# Mutations in a minibinder for phosphopantetheine adenylyltransferase

The target is phosphopantetheine adenylyltransferase from Spirochaetota.

Target sequence: MLKVMLPGTFDPPTNGHLDILQRASRLFEAVVVVVAVNPGKANLFDSDERFGMMKALAADLPNVTVSLWDGLIVDYAERYGIRLIVRGVRALADFDYEFELAAMNRTLNPRAETILLPTDQKYSVLRSSVVKDIARFGGAVALMVPPIVAEALRRKLGPAAARGAGNAKADPCTGDS

Starting binder sequence: SRASRREIAKIFIEVAERLLKNGVSPEIEEELREIYEEMKEAYDRGDEDAMLILMQFFLFFND

Modelled complex:
């Protein structure tokens, strides 16, 4: 049985992540989405929120499960006996990064292997950081993220961020930022 | 048994240096440089918990 891991931060999940998840679900017998806890960095959504969003996105994919992990993905691979790591590659410029990451993971756990899936070209510039930037300035993200994620962004950032005028009130120290 | 967190962090530092030297996209470069500088500091002071957190962030950040 070919079981694979699909690791990521998913802060927030994007349509690019969903595309890779759906393709992995069709290619492999089982997929484990591994949501990184990342306790040392500030995320827009906490790990339970990111887990919940990925769980909701996987609800119609019967061979997909979602897991939280606080540690290296190669240690997850060893602990749960899953050898295959799937990563999306958005552009040729990202390939050197993903190649080095795959090589490092294999050095850390020689039994782990990485499979690289080219991202659909329409998502080649779509990153969670871009989504967060656009949403913080009140821009529309409906074409970038699934509807549940768009709603989560509205709830997290509130009406002031949605209008783009709230920055002045969010920085009381300057009065003019 | 397995390589120590300090040994793994040294591999990370070497990989990050190679990526920064060879060039990566601007979005990756800015974040990678920040993680790299923080990792060097954690490595020099022997802060293994910080090393692990930084390696985890690095391994997941470009999703």
């Amino acid at each position: 049985m070919l079981k694979v891991m699909l690791p990521g931060t998913f802060d927030p999940p994007t349509n690019g992540h969903l595309d890779i998840l759906q393709r992995a679900s069709r290619l492999f017998e089982a997929v484990v989405v591994v949501v990184a806890v990342n306790p040392g960095k500030a995320n827009l959504f906490d790990s339970d929120e990111r887990f919940g969003m990925m769980k909701a996105l996987a609800a119609d994919l019967p061979n997909v499960t979602v897991s939280l992990w606080d540690g290296l993905i190669v240690d997850y691979a060893e602990r749960y006996g899953i050898r295959l790591i799937v990563r999306g590659v958005r552009a040729l410029a990202d390939f050197d990064y993903e190649f080095e990451l795959a090589a490092m993971n294999r050095t850390l756990n020689p039994r782990a292997e990485t499979i690289l899936l080219p991202t659909d070209q329409k998502y080649s510039v779509l990153r969670s950081s871009v989504v967060k930037d656009i949403a913080r300035f009140g821009g529309a993200v409906a074409l970038m993220v699934p509807p549940i994620v768009a709603e989560a962004l509205r709830r997290k950032l509130g009406p002031a961020a949605a209008r783009g005028a709230g920055n002045a009130k969010a920085d009381p120290c300057t009065g003019d930022s | 048994s397995r390589a120590s967190r300090r040994e793994i962090a040294k591999i990370f530092i070497e990989v990050a240096e190679r990526l920064l030297k060879n060039g990566v996209s601007p979005e990756i470069e800015e974040e990678l440089r920040e993680i790299y500088e923080e990792m060097k500091e954690a490595y020099d002071r022997g802060d293994e918990d910080a090393m692990l957190i930084l390696m985890q962030f690095f391994l997941f950040f470009n999703d």

All structures and outcomes here come from a prediction model, and no binding was measured.

## 1. L59Q

What happens when a leucine in the binder's third helix becomes glutamine?

Predicted affinity rises sharply, and L59Q becomes the running best. The leucine lies against target L72, L101 and M104. Glutamine keeps the L72 contact, reaches target I73 and hydrogen-bonds to its backbone, while its own backbone bonds to target Y97. The amide probably satisfies a polar backbone group that leucine cannot.

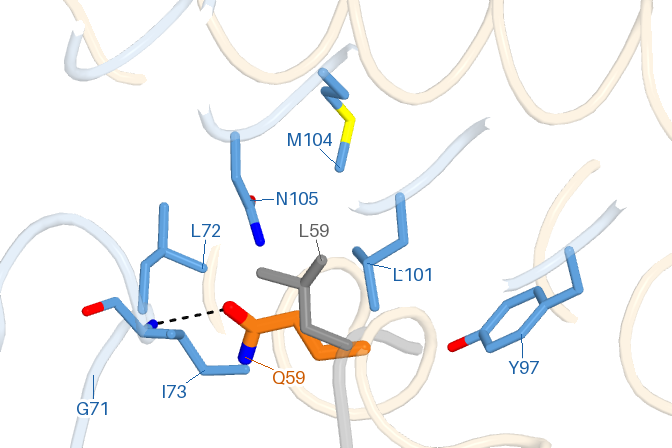
L59Q is shown near target L72, I73 and Y97, with the old side chain gray, the new one orange and target residues blue. In every panel, a dashed line is a polar contact in that particular model; a bond that most other predictions lack is treated as absent in the text.

## 2. F12Y

Does adding a hydroxyl to this ring in binder helix 1 matter?

Predicted affinity is about level, so F12 stays. Both rings touch target L72 and M104, and tyrosine also reaches L108. Touching more of this hydrophobic patch does not automatically improve a design.

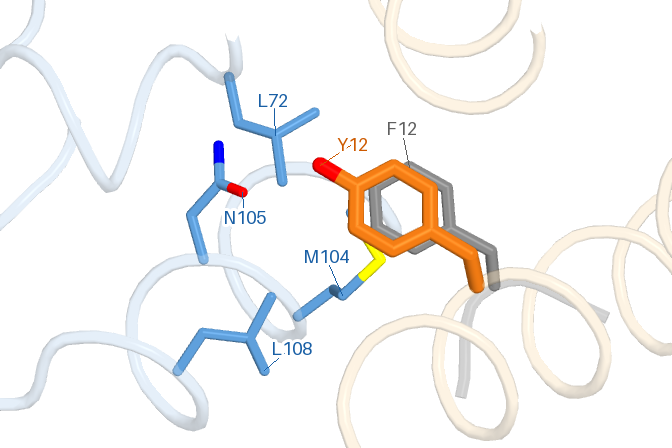
F12Y is shown with target L72, M104 and L108.

## 3. R18Q+F58L+F60D

How does the binder fare with glutamine for an arginine, and leucine and aspartate for two phenylalanines?

The combination is computed to be unfavorable and is dropped. In helix 1, Q18 gives up the salt bridge to target E100, and in helix 3, L58 loses target M104. In the binder's tail, D60 trades the ring's broad packing on target P7, G8, T9, A36 and I73 for a G8 contact, hydrogen bonds to T9 and a salt bridge to R87. The losses may outweigh these new bonds, but no single mutation can be blamed.

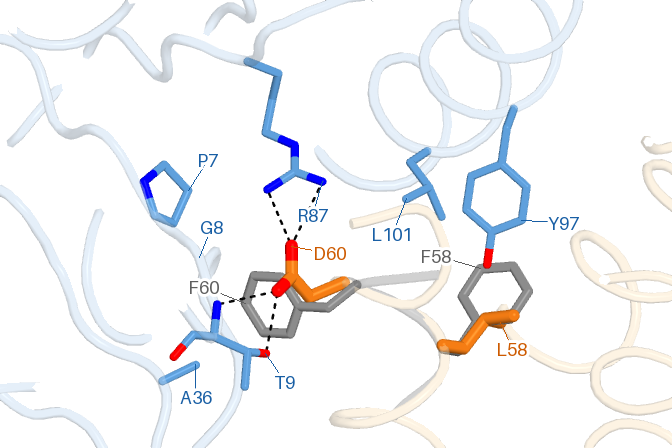
F60D and F58L are shown with target T9, R87 and Y97.

## 4. A3Y

What does a tyrosine do in the binder's N-terminal loop?

It brings a predicted gain, and A3Y joins L59Q in the running best. Alanine has no consistent contact with the target, whereas tyrosine rests on target T107 and L108. The large ring probably helps by covering helix surface that a methyl group cannot reach.

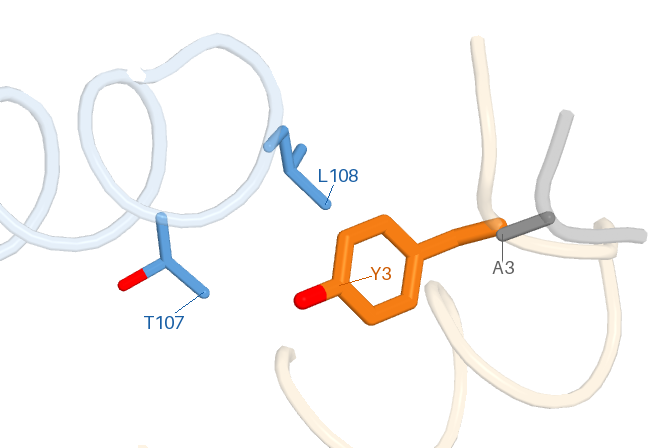
A3Y is shown with target T107 and L108.

## 5. S1M+Q56E+N62Y

What follows from an N-terminal methionine, a glutamate in helix 3 and a tyrosine in the tail?

Predicted affinity falls, leaving the running best unchanged. M1 only grazes target E78 and L108. E56 keeps a hydrogen bond to target N38, but loses the bond to the G71 backbone and brings a negative charge near D70. Y62 still lies on target D94 and Y97 but lacks asparagine's hydrogen bond to R127. Repulsion and lost bonds are both plausible causes, and this mutant cannot separate them.

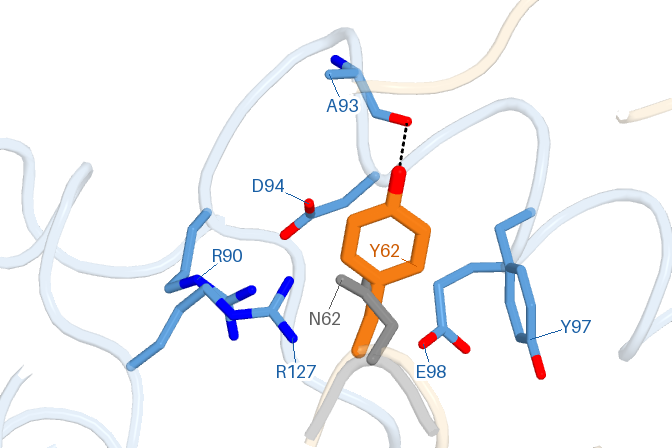
N62Y is shown with target R90, D94, Y97 and R127.

## 6. E38A

What is the effect of trimming a glutamate in binder helix 2 to alanine?

By the model, the mutant is less likely to bind, so E38 is retained. Glutamate forms a salt bridge with K41 in a target loop, while alanine makes no lasting contact. That charge pair appears to support the interface.

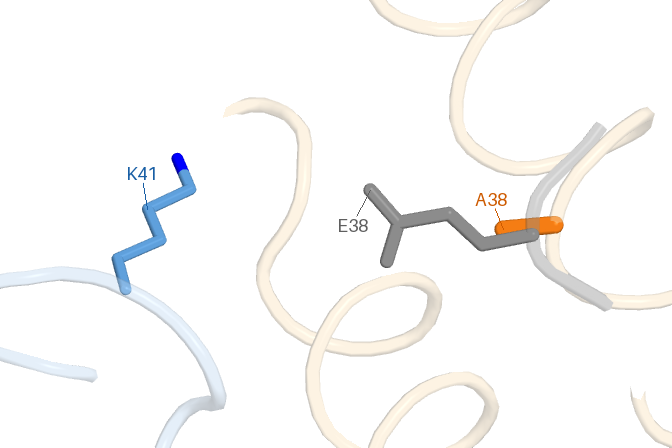
E38A is shown with target K41.

## 7. F60N

How does a small amide compare with an aromatic ring at the start of the binder's tail?

The swap is computed to be roughly neutral and is not adopted. Phenylalanine nestles among target P7, G8, T9, A36 and I73. Asparagine instead touches target T9 and P39 and hydrogen-bonds to the N38 backbone. A polar contact seems able to stand in for the ring's packing here.

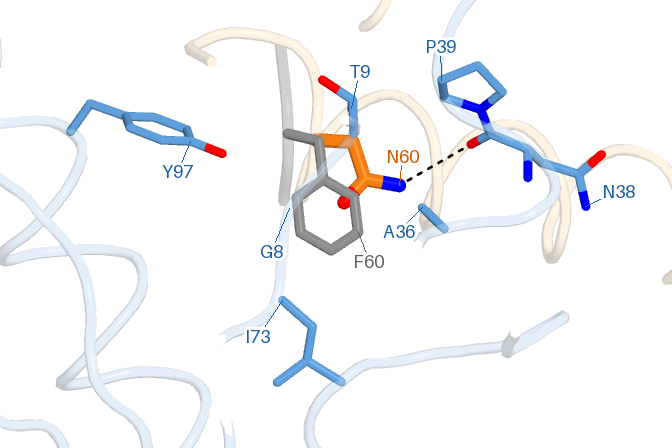
F60N is shown with target T9, A36, N38 and P39.

## 8. R18A+I28T+M55I

What comes of one mutation in each of the binder's helices?

The result is a large predicted loss, and none is kept. A18 loses both packing and the salt bridge with target E100, and T28 loses a faint contact with target D94. At binder position 55, methionine touches target M104, whereas isoleucine touches L72. Binder Q56 also loses its bond to the target G71 backbone. The branched isoleucine may reseat helix 3, though its share of the loss is unknown.

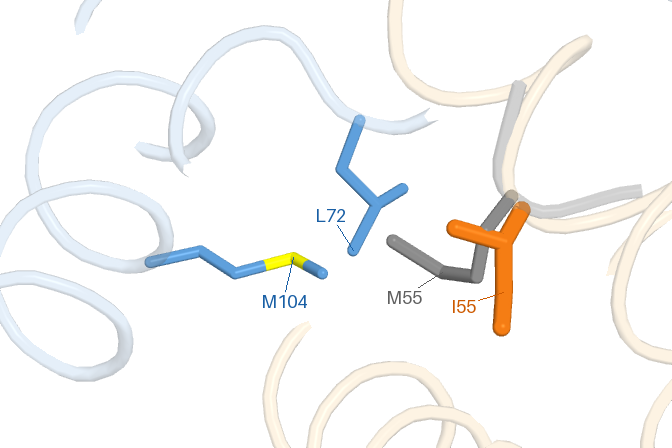
M55I is shown with target L72 and M104.

## 9. Q59K

What if the glutamine at binder position 59 becomes lysine?

Predicted affinity falls steeply, and Q59 stays. In the running best, glutamine hydrogen-bonds to the backbones of target G71 and I73 and fits against L72 and I73, while its own backbone bonds to target Y97. Lysine retains only the link to G71. Since leucine also does far worse, the site seems to favor a neutral amide that can both donate and accept hydrogen bonds.

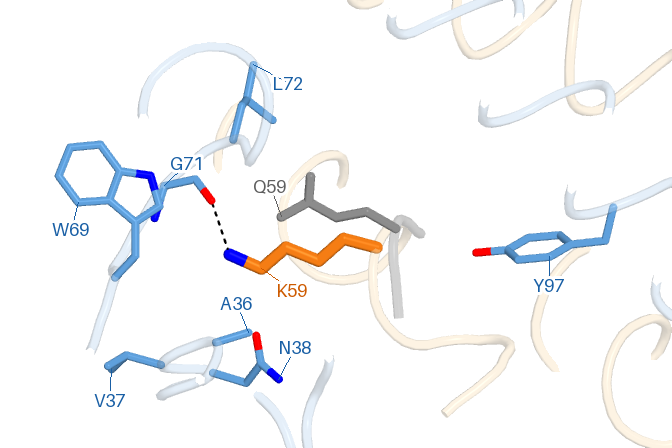
Q59K is shown with target G71, L72 and Y97.

## 10. L19V

Does a shorter hydrophobic side chain at this spot in binder helix 1 make a difference?

There is little predicted change, and L19 remains. Leucine contacts target D96, Y97 and E100, and valine keeps Y97 and E100. Reaching D96 appears to matter little.

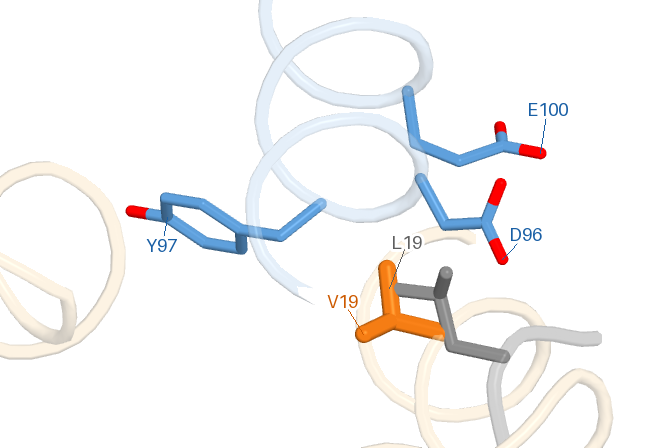
L19V is shown with target D96, Y97 and E100.

## 11. N62F

How does the binder's tail respond to phenylalanine in place of asparagine?

N62F is computed to be unfavorable and is set aside. Both residues lie against target D94 and Y97. Asparagine also hydrogen-bonds to target R127 and, through its own backbone, to target R90. Phenylalanine merely touches R127 and makes neither bond. Together with the earlier mutant containing N62Y, this suggests that a bulky ring suits these charged surroundings poorly.

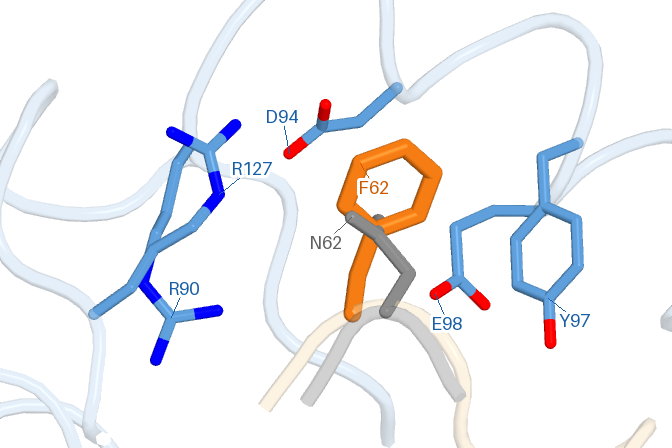
N62F is shown with target R90, D94, Y97 and R127.

## 12. I8K+F57L+F60Q

What happens with lysine in helix 1, leucine in helix 3 and glutamine in the tail?

The model makes this mutant more likely to bind, and all three mutations enter the running best. K8 exchanges isoleucine's contact with target L108 for a salt bridge to target D75. L57 sits against target G40 and K41, as phenylalanine does. Q60 gives up the ring's packing, hydrogen-bonds to target T9 and uses its backbone to bond to target Y97. The new polar pairings could explain the gain, but none of these mutations is tested alone.

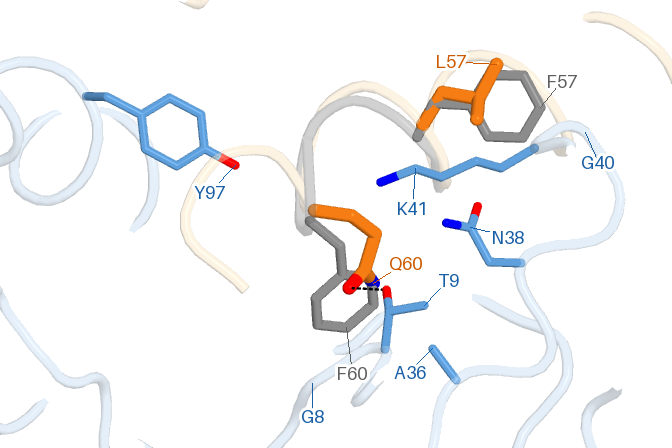
F60Q and F57L are shown with target T9, G40, K41 and Y97.

## 13. F12Y+F61L+N62M

Where does the design stand with tyrosine in helix 1 and two aliphatic residues in the tail?

Predicted affinity holds about steady, and the running best is unchanged. Y12 keeps target M104 but loses L72. L61 still touches target Y97, without the backbone hydrogen bond. M62 stays against target D94 and Y97 while losing bonds to R90, E98 and R127. Unless the other mutations compensate, those bonds are dispensable, so the cost of N62F may owe more to shape.

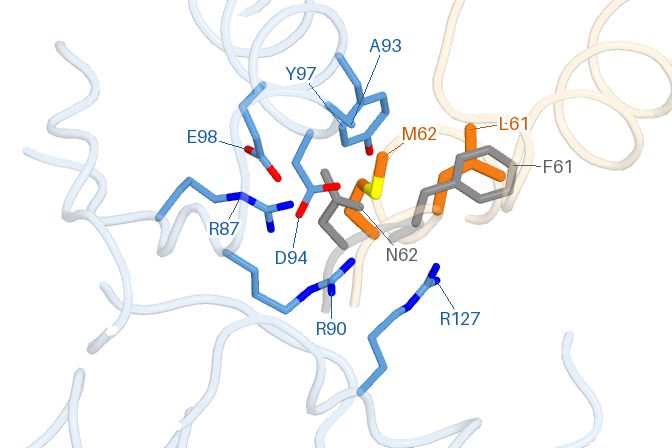
N62M and F61L are shown with target D94, Y97, E98 and R127.

## 14. Y3I+L57E+D63E

What do isoleucine near the N-terminus and glutamates in helix 3 and at the C-terminus do together?

They give a predicted loss and are not carried forward. I3 preserves the contact with target L108. E57 keeps target G40 but loses K41, despite their opposite charges. Binder D63 hydrogen-bonds to target T9 and H17 and forms a salt bridge with R87. The longer E63 bonds to the target backbone at T9 and F10 but lacks that bridge. The lost charge pair may contribute, although the mutations are not separated.

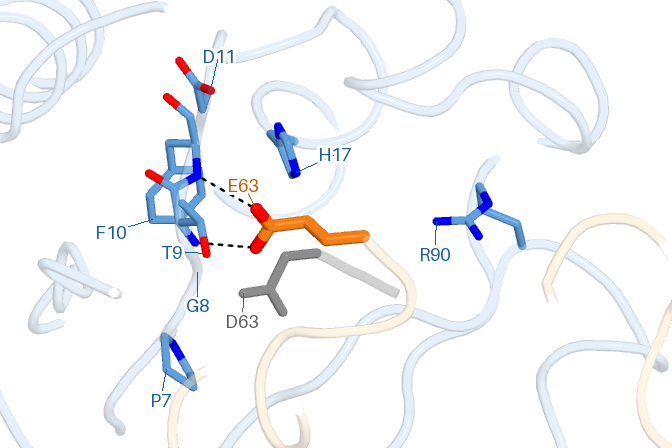
D63E is shown with target G8, T9, F10 and H17.

## 15. M55R

What is the effect of arginine in place of this methionine in binder helix 3?

By the model, binding becomes far less likely, so M55 is kept. Methionine now rests on target L72, which arginine only brushes, and binder L52 loses its L72 contact too. A charged group is probably a poor match for this hydrophobic spot. The mutant containing M55I also fares badly, so hydrophobicity alone may not be enough.

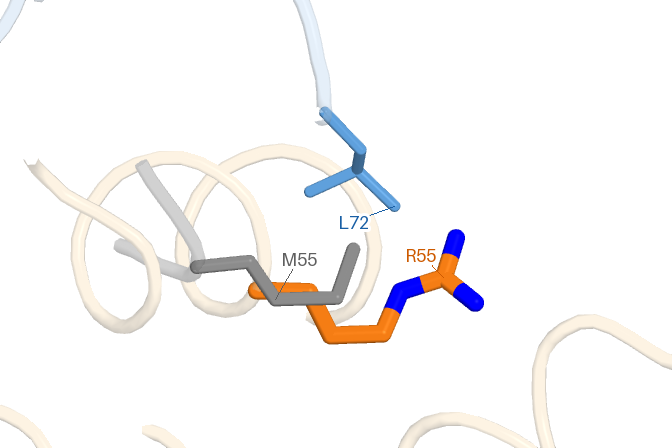
M55R is shown with target L72.

## 16. F61Q

How does glutamine compare with phenylalanine at position 61 of the binder's tail?

The two are computed to be about equal, and F61 stays. Each lies against target Y97 and hydrogen-bonds to it through the binder backbone. These contacts do not appear to require an aromatic side chain.

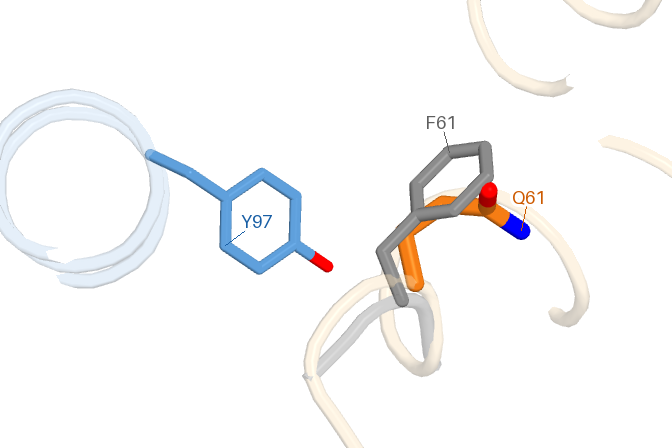
F61Q is shown with target Y97.

## 17. I11W

What does a much larger side chain do at this position in binder helix 1?

Predicted affinity falls, and I11 is retained. Isoleucine touches target M104, and tryptophan extends to T107 and L108 as well. Elsewhere, binder Q56 loses its hydrogen bond to target D70, and binder D63 loses its salt bridge to target R87. The local contacts do not explain the loss, but the bulky ring may shift the binder enough to disturb distant bonds.

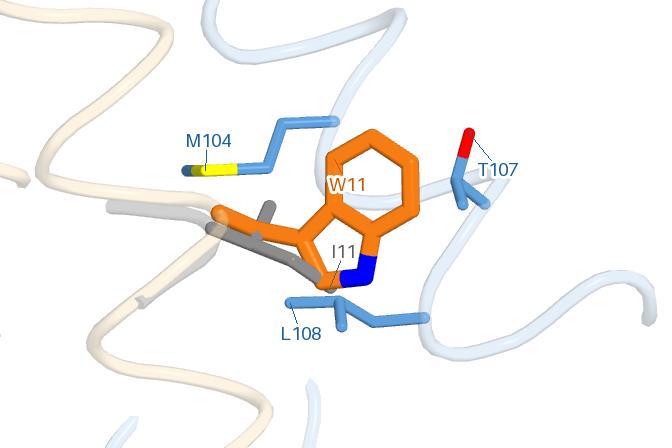
I11W is shown with target M104, T107 and L108.

## The overall best design

The best design carries A3Y+I8K+F57L+L59Q+F60Q. By the model, it is far more likely to bind than the starting binder, and its interface is predicted with confidence.

Its sequence: SRYSRREKAKIFIEVAERLLKNGVSPEIEEELREIYEEMKEAYDRGDEDAMLILMQLFQQFND

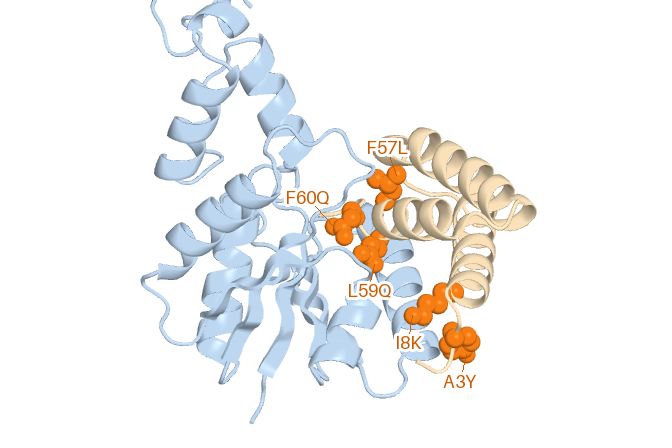
The whole complex is shown with the target pale blue, the binder pale orange and the side chains that differ from the start as orange spheres.

## What this target wants from a binder

The strongest predicted preferences lie in binder helix 3. Position 59 favors glutamine, whose amide bonds to the target backbone at G71 and I73, over leucine or lysine. Position 55 favors methionine against target L72 over arginine.

Around this center, the predictions favor tyrosine over alanine at binder position 3, beside target L108, and glutamate at 38, facing target K41. Binder I11 and F12 cover target M104, and enlarging them brings no predicted benefit. The best design also pairs binder K8, R18 and D63 with target D75, E100 and R87, respectively, though the evidence for these salt bridges comes only from combined mutations.

The model is more permissive elsewhere in the binder, accepting valine at 19, a neutral amide at 60 and glutamine at 61. It favors avoiding positive charge at 55 and 59, an aromatic ring at 62 and tryptophan at 11.